Side-chain substitutions in a minibinder against a ChsH2 zinc ribbon protein

The target was the ChsH2 rubredoxin-like zinc ribbon domain-containing protein from Nitrososphaerota.

Target sequence: MSIFEVELKKGKFVIPECLTCKDVVWPPSDYCSLCFGKVNWRKSDGIGKILEYSKKGNIFFCLAEFEKKIRIMGTLQVYSNQPEIGKKVKLDTCKVDGRNYNFTMTLV

Starting binder sequence: GERRVRARLFDTRAFRLYENVRVFVYDDGSMIIEFDGLRLELTPDEDRDDDYFRARFEGDDREGRAIAFDDVVVIETFANNYFLMPPRN

This is the structural model for those sequences.
Amino acid sequence: MSIFEVELKKGKFVIPECLTCKDVVWPPSDYCSLCFGKVNWRKSDGIGKILEYSKKGNIFFCLAEFEKKIRIMGTLQVYSNQPEIGKKVKLDTCKVDGRNYNFTMTLV
Amino acid sequence: GERRVRARLFDTRAFRLYENVRVFVYDDGSMIIEFDGLRLELTPDEDRDDDYFRARFEGDDREGRAIAFDDVVVIETFANNYFLMPPRN
Repeated sequence: MSIFEVELKKGKFVIPECLTCKDVVWPPSDYCSLCFGKVNWRKSDGIGKILEYSKKGNIFFCLAEFEKKIRIMGTLQVYSNQPEIGKKVKLDTCKVDGRNYNFTMTLV
Repeated sequence: GERRVRARLFDTRAFRLYENVRVFVYDDGSMIIEFDGLRLELTPDEDRDDDYFRARFEGDDREGRAIAFDDVVVIETFANNYFLMPPRN
């Protein structure tokens, strides 16, 4: 089980940053694909922007971009503030459910 | 009948976007999604709302599920999860 999945099971969204290049390694990996160096697993700031969204009744689902590179698909909790492409979201929960990654987000 | 459309497919576990995948849409609402040498079959789940599907790869008897939202289909399989989206305009 990867460090990404171990932390995700604890509800923590961590991302790998190359110790040499200082760039985010995505998709997540223990080694930088560019220099083959080791990564530092750090928490994301958890702030992203909506790239796309859709709804079914009152349930919203969105694709959001975090740290300019990381695309996460998940459910979007909508109250009075309505989604729009480019609006900011906060990653609210993350977990592993069997073999699936589940993310929830809220509008900021 | 059979209708052929283009789509984008996002693999949410591998974090990979497939552009320009081919989707065959049938009169009964079923779909076949072809990408990366694979065929992913969505068939309506008659025990659920019209927007619900059973999902499985051709040649694999393990079933997942899919739910159609207004503009996208959210697909969960044994291996990876996917987000089927229309082409960009």

All structures and effects on binding were predicted by computation rather than measured.

A7R in the binder was expected to lower affinity for the target. A7, in the first strand, had no stable target contact, yet with arginine there the binder could not be placed reliably. The contacts did not explain why, and the starting design remained the parent.

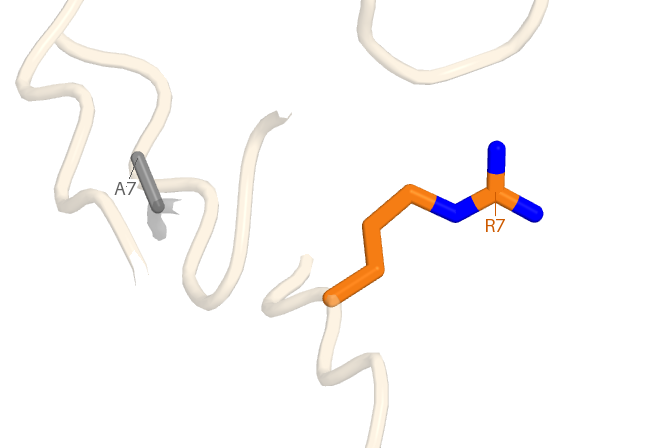
A7R laid onto the parent's pose, with the old side chain gray and the new one orange; target residues, otherwise blue, are too distant to be drawn. Here and below, any dashes link polar atoms that lie close in one sampled model; the description keeps to bonds found in a majority of the models.

The R88N mutant looked about equal to the parent in predicted binding. Binder loop residue R88 had lain near the similarly charged target R71, whereas asparagine only grazed target E52. Any relief of repulsion apparently counted for little, and the substitution was not kept.

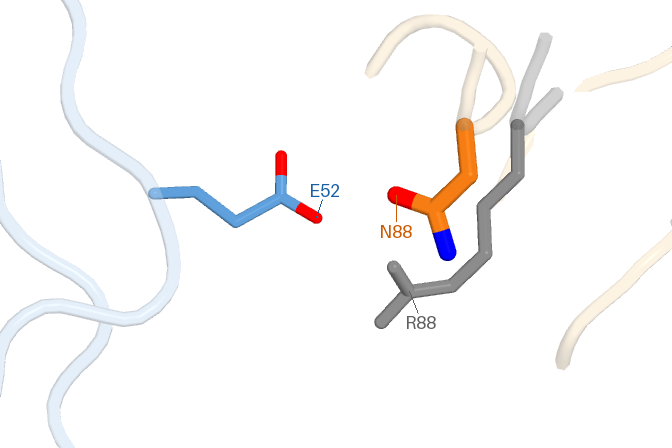
R88N with target E52.

The next substitution was T12Q, and the predicted outcome was a large improvement. Threonine in this binder loop had rested against target M73. Glutamine kept that contact, hydrogen-bonded to the M73 backbone and reached target Y101 and F103. Its greater length probably brought the amide to a partner that threonine could not reach. Binder T77, N80 and N81 also gained hydrogen bonds to target N100 or Y101. This mutant became the parent.

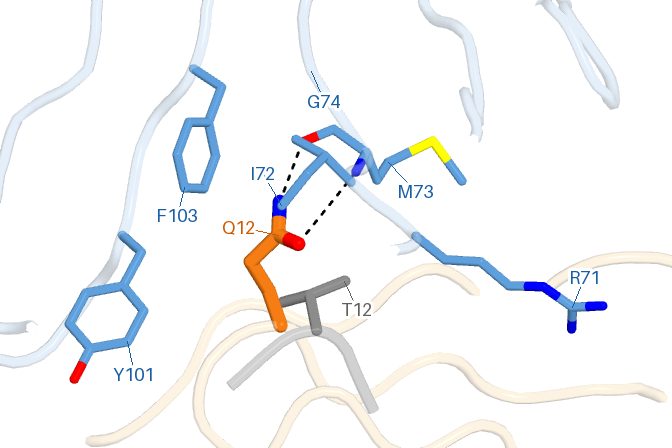
T12Q with target M73, Y101 and F103.

Introduced into the parent, F10N severely impaired modelled binding. F10, in the binder's first strand, had lain against target R71 and M73, and asparagine left no dependable binding arrangement. A small amide probably could not replace the ring's broad nonpolar surface.

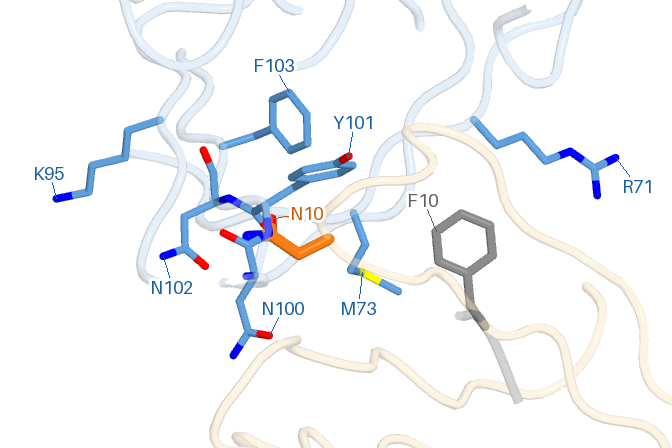
F10N laid onto the parent's pose, near target R71, M73, Y101 and F103.

E76H was expected to lower affinity sharply. E76, in binder strand 8, had no consistent partner, while histidine hydrogen-bonded to target S54 and touched target F61. However, the binder shifted, and its R13 lost contact with target E5, R99 and Y101. The new interactions seemed to come at the expense of more valuable ones.

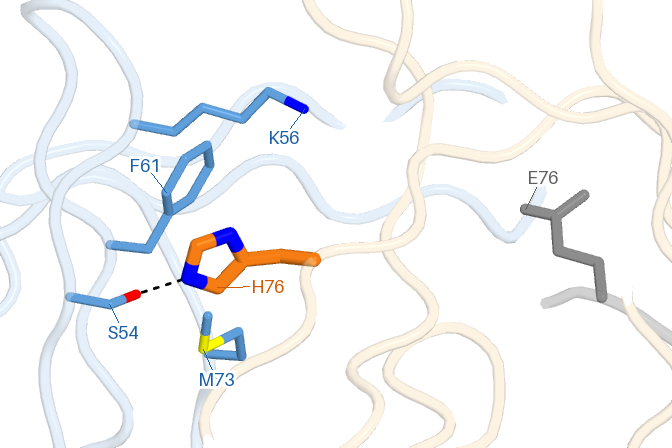
E76H with the parent laid onto the new pose, near target S54, K56, F61 and M73.

The Q12I mutant looked like a long step backward in the predictions. Isoleucine still touched target Y101 and F103 but gave up both the packing and the backbone hydrogen bond with target M73. Its side chain cannot form hydrogen bonds, and nonpolar contact alone appeared insufficient here.

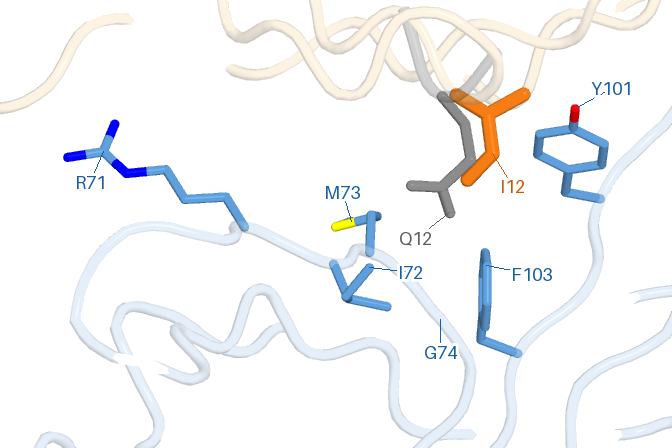
Q12I with target M73, Y101 and F103.

With F83W, the computed outcome was a steep decline. F83, in binder strand 9, had nestled against target F61 and M73, and the mutant could not be positioned with confidence. The larger indole may have been too bulky for this nonpolar patch.

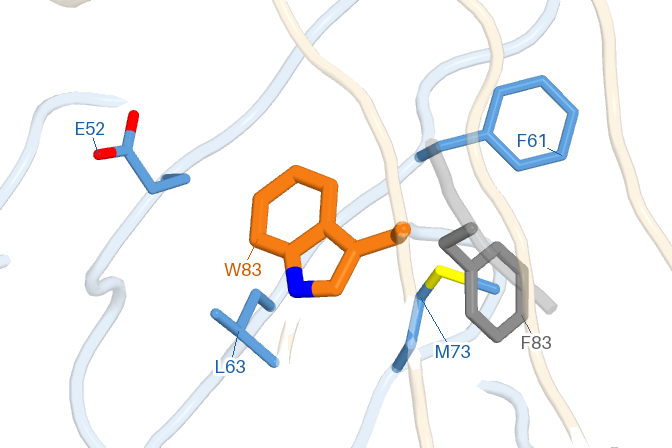
F83W with target E52, F61, L63 and M73.

Placed in the parent, N81P greatly weakened predicted binding. N81, also in binder strand 9, had hydrogen-bonded to target N100, N102 and the backbone of Y101. With proline, the arrangement of the complex became uncertain. Proline lacks both the side-chain amide and a backbone NH, so it may have broken this network and distorted the strand.

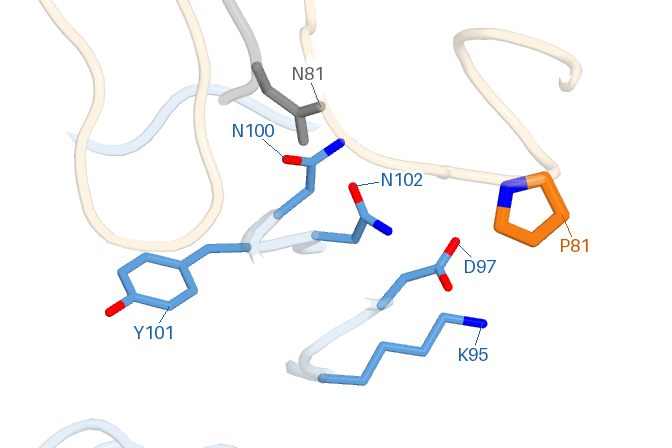
N81P laid onto the parent's pose, near target N100, Y101 and N102.

A79D was expected to raise affinity. Alanine in this binder loop had only brushed target R99 and N100, whereas aspartate settled against R99. A negative charge plausibly suited the arginine, although no salt bridge was seen. Elsewhere, binder D71 gained a hydrogen bond to target S54 and binder N81 reached target M73, while binder R88 lost a salt bridge to target E52. The substitution joined T12Q in the parent.

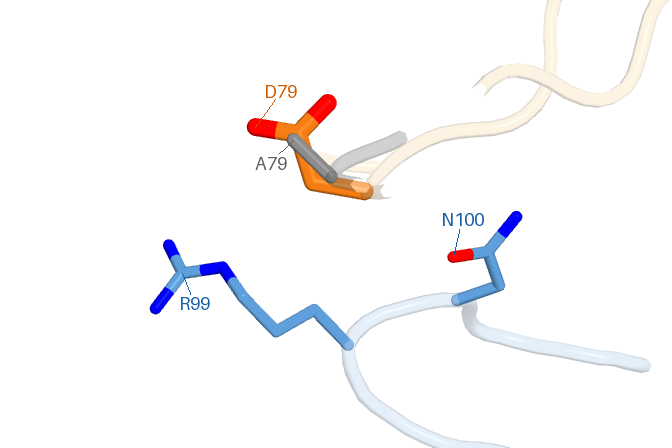
A79D with target R99 and N100.

The V74P mutant looked like a major setback for predicted affinity. Proline in binder strand 8 touched target F61, as valine had, but binder F69, D71 and N81 each lost an interaction. Its constrained backbone probably disturbed the surrounding sheet.

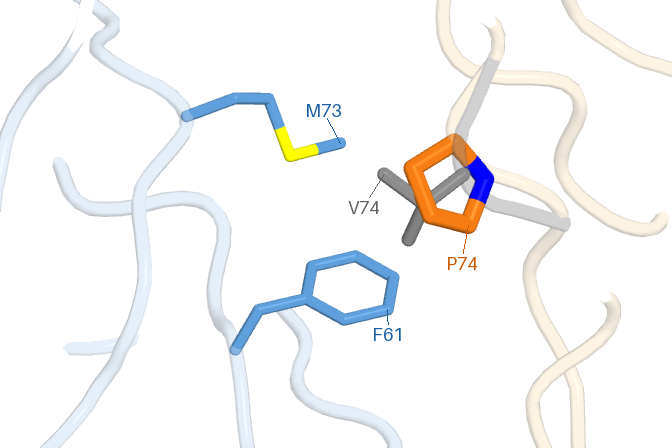
V74P with target F61 and M73.

The binder next received F10R, and modelled binding fell steeply. Phenylalanine had covered target L63, R71 and M73, of which arginine retained only L63. A positive charge near target R71 may have hurt, but loss of the aromatic ring was the likelier explanation because it also fitted F10N.

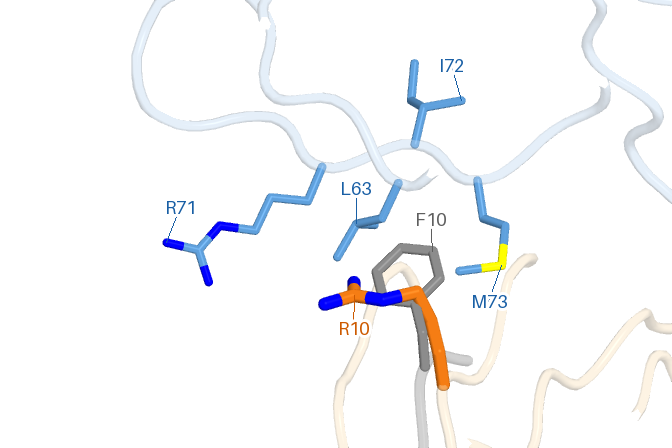
F10R with target L63, R71, I72 and M73.

Swapped into the parent, V74L impaired predicted binding. Leucine still met target F61, but binder Q12, F69 and F83 lost contact with target Y101, F60 and E52, respectively. Together with V74P, this suggested that the position suited valine's compact, strand-favoring shape.

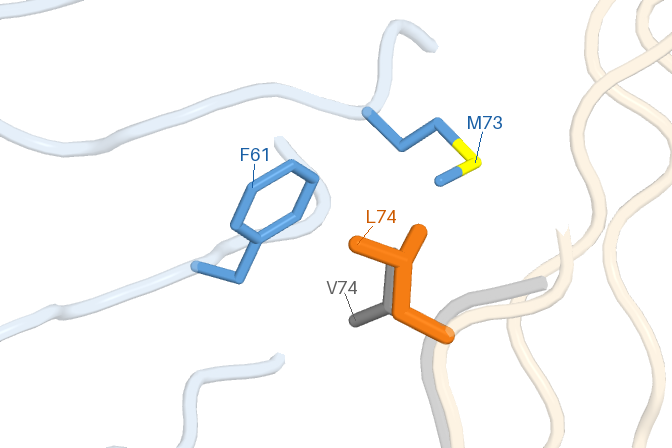
V74L with target F61 and M73.

R13E was expected to reduce affinity greatly. Binder loop residue R13 had formed a salt bridge with target E5 and a hydrogen bond to the backbone of target R99, despite sharing that residue's charge. Glutamate lost both, keeping only the packing against target Y101. Pairing with E5 and the backbone apparently outweighed any repulsion between the arginines.

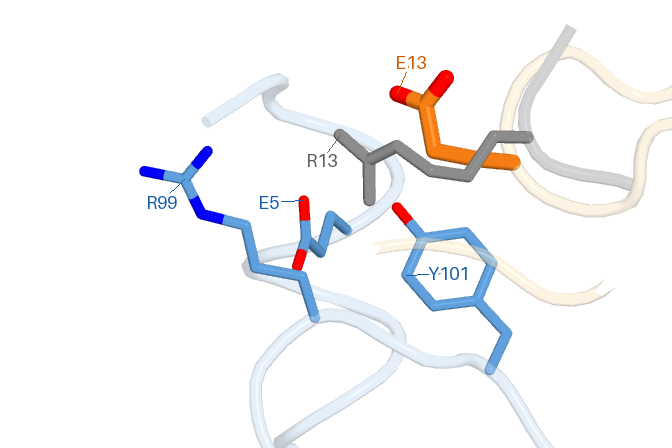
R13E with target E5, R99 and Y101.

The Y52E mutant looked neutral in the predictions and was not retained. Tyrosine in binder strand 6 had leaned on target K56, which glutamate scarcely reached. That packing seemed dispensable, and the opposite charge produced no salt bridge.

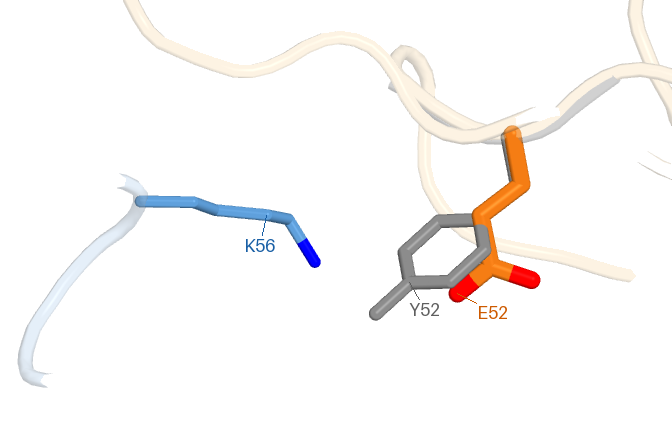
Y52E with target K56.

For F15L, the predicted result was a large decline. F15, in binder strand 2, had sat among target F4, W26, P28, I72 and Y101. Leucine no longer reached I72, and binder N81 lost its hydrogen bond to target N100. This aromatic-rich pocket probably needed a flat ring to fill it.

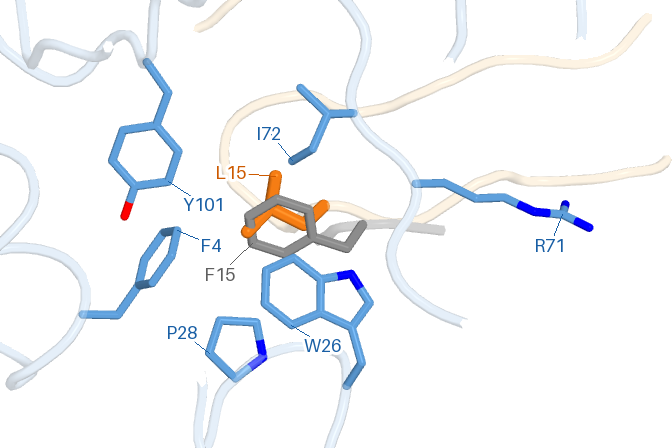
F15L with target F4, W26, P28, I72 and Y101.

Introduced into the parent, D70E left computed binding about the same and was set aside. Both residues in this binder loop touched target K55 and used their backbone to hydrogen-bond with target S54 and K55. Reliance on the main chain probably made side-chain length unimportant.

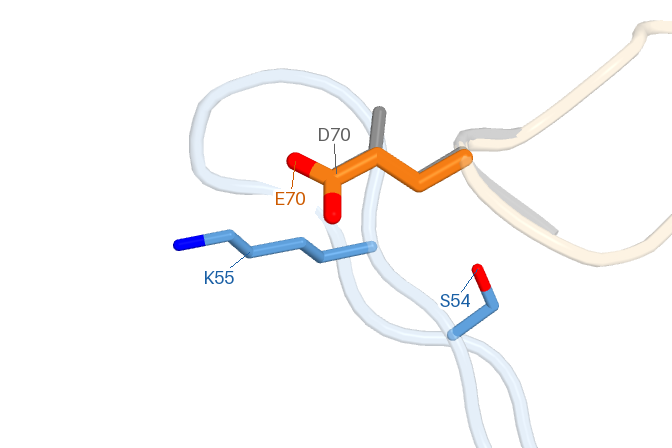
D70E with target S54 and K55.

V72A was expected to increase affinity. Valine in binder strand 8 had pressed against target S54, which alanine hardly touched. Meanwhile, target E52 gained packing from binder R8 and lost it from binder F83. Less bulk beside the polar serine may have let the surfaces settle, though the contacts gave no clear explanation. This mutant became the parent.

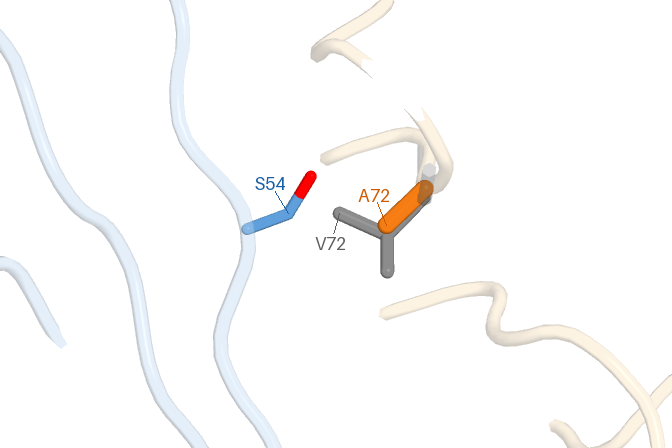
V72A with target S54.

In this parent, the Q12I mutant looked much worse in predicted binding. Isoleucine stayed against target M73 but lost target Y101 and F103, reversing its earlier pattern. Both isoleucine mutants lacked the hydrogen bond to the M73 backbone, which pointed to that bond as an important part of glutamine's advantage.

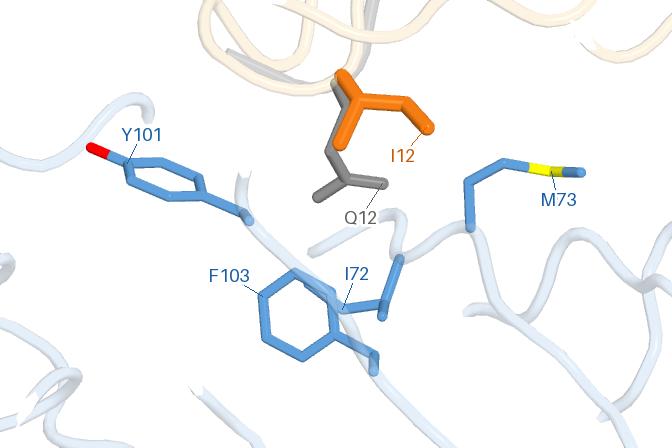
Q12I with target I72, M73, Y101 and F103.

The substitution D51L brought no appreciable change in predicted binding and was not kept. Aspartate in this binder loop had formed a salt bridge with target K56, while leucine found no lasting contact. The bridge may have contributed little, as is common when water competes for both charges.

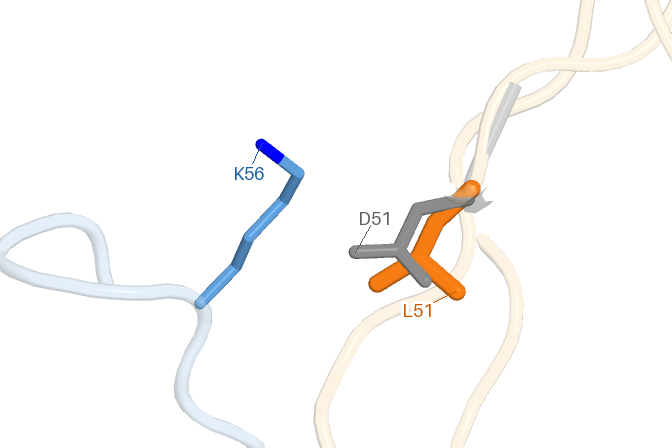
D51L with target K56.

The best design carried T12Q, V72A and A79D and was predicted to bind far better than the starting design.

Final binder sequence: GERRVRARLFDQRAFRLYENVRVFVYDDGSMIIEFDGLRLELTPDEDRDDDYFRARFEGDDREGRAIAFDDAVVIETFDNNYFLMPPRN

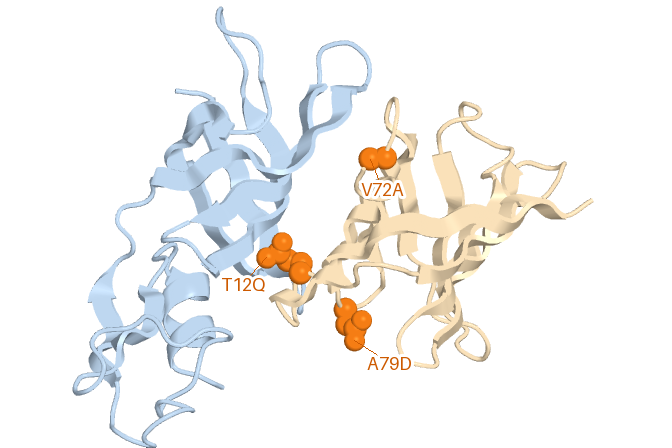
The final complex, with the target pale blue, the binder pale orange and the side chains changed by T12Q, V72A and A79D as orange spheres.

Against this target, the predictions favored closely fitted nonpolar side chains on the binder: phenylalanine at 10 against target L63, R71 and M73, phenylalanine at 15 in the pocket around target W26, and valine at 74 and phenylalanine at 83 against target F61. They also favored polar side chains that reached the target's backbone, namely glutamine at 12, arginine at 13 and asparagine at 81, with the arginine also pairing with target E5. Aspartate was preferred at binder position 79, beside target R99, and the small alanine at 72, beside target S54.

Binder positions 51, 52, 70 and 88 tolerated the one substitution tried at each. The predictions argued against proline in the contacting strands, extra bulk at 74 or 83, loss of the ring at 10 or 15, isoleucine at 12 and charge reversal at 13. They also disfavored arginine at 7 and histidine at 76, so a position without target contacts was not necessarily free to change.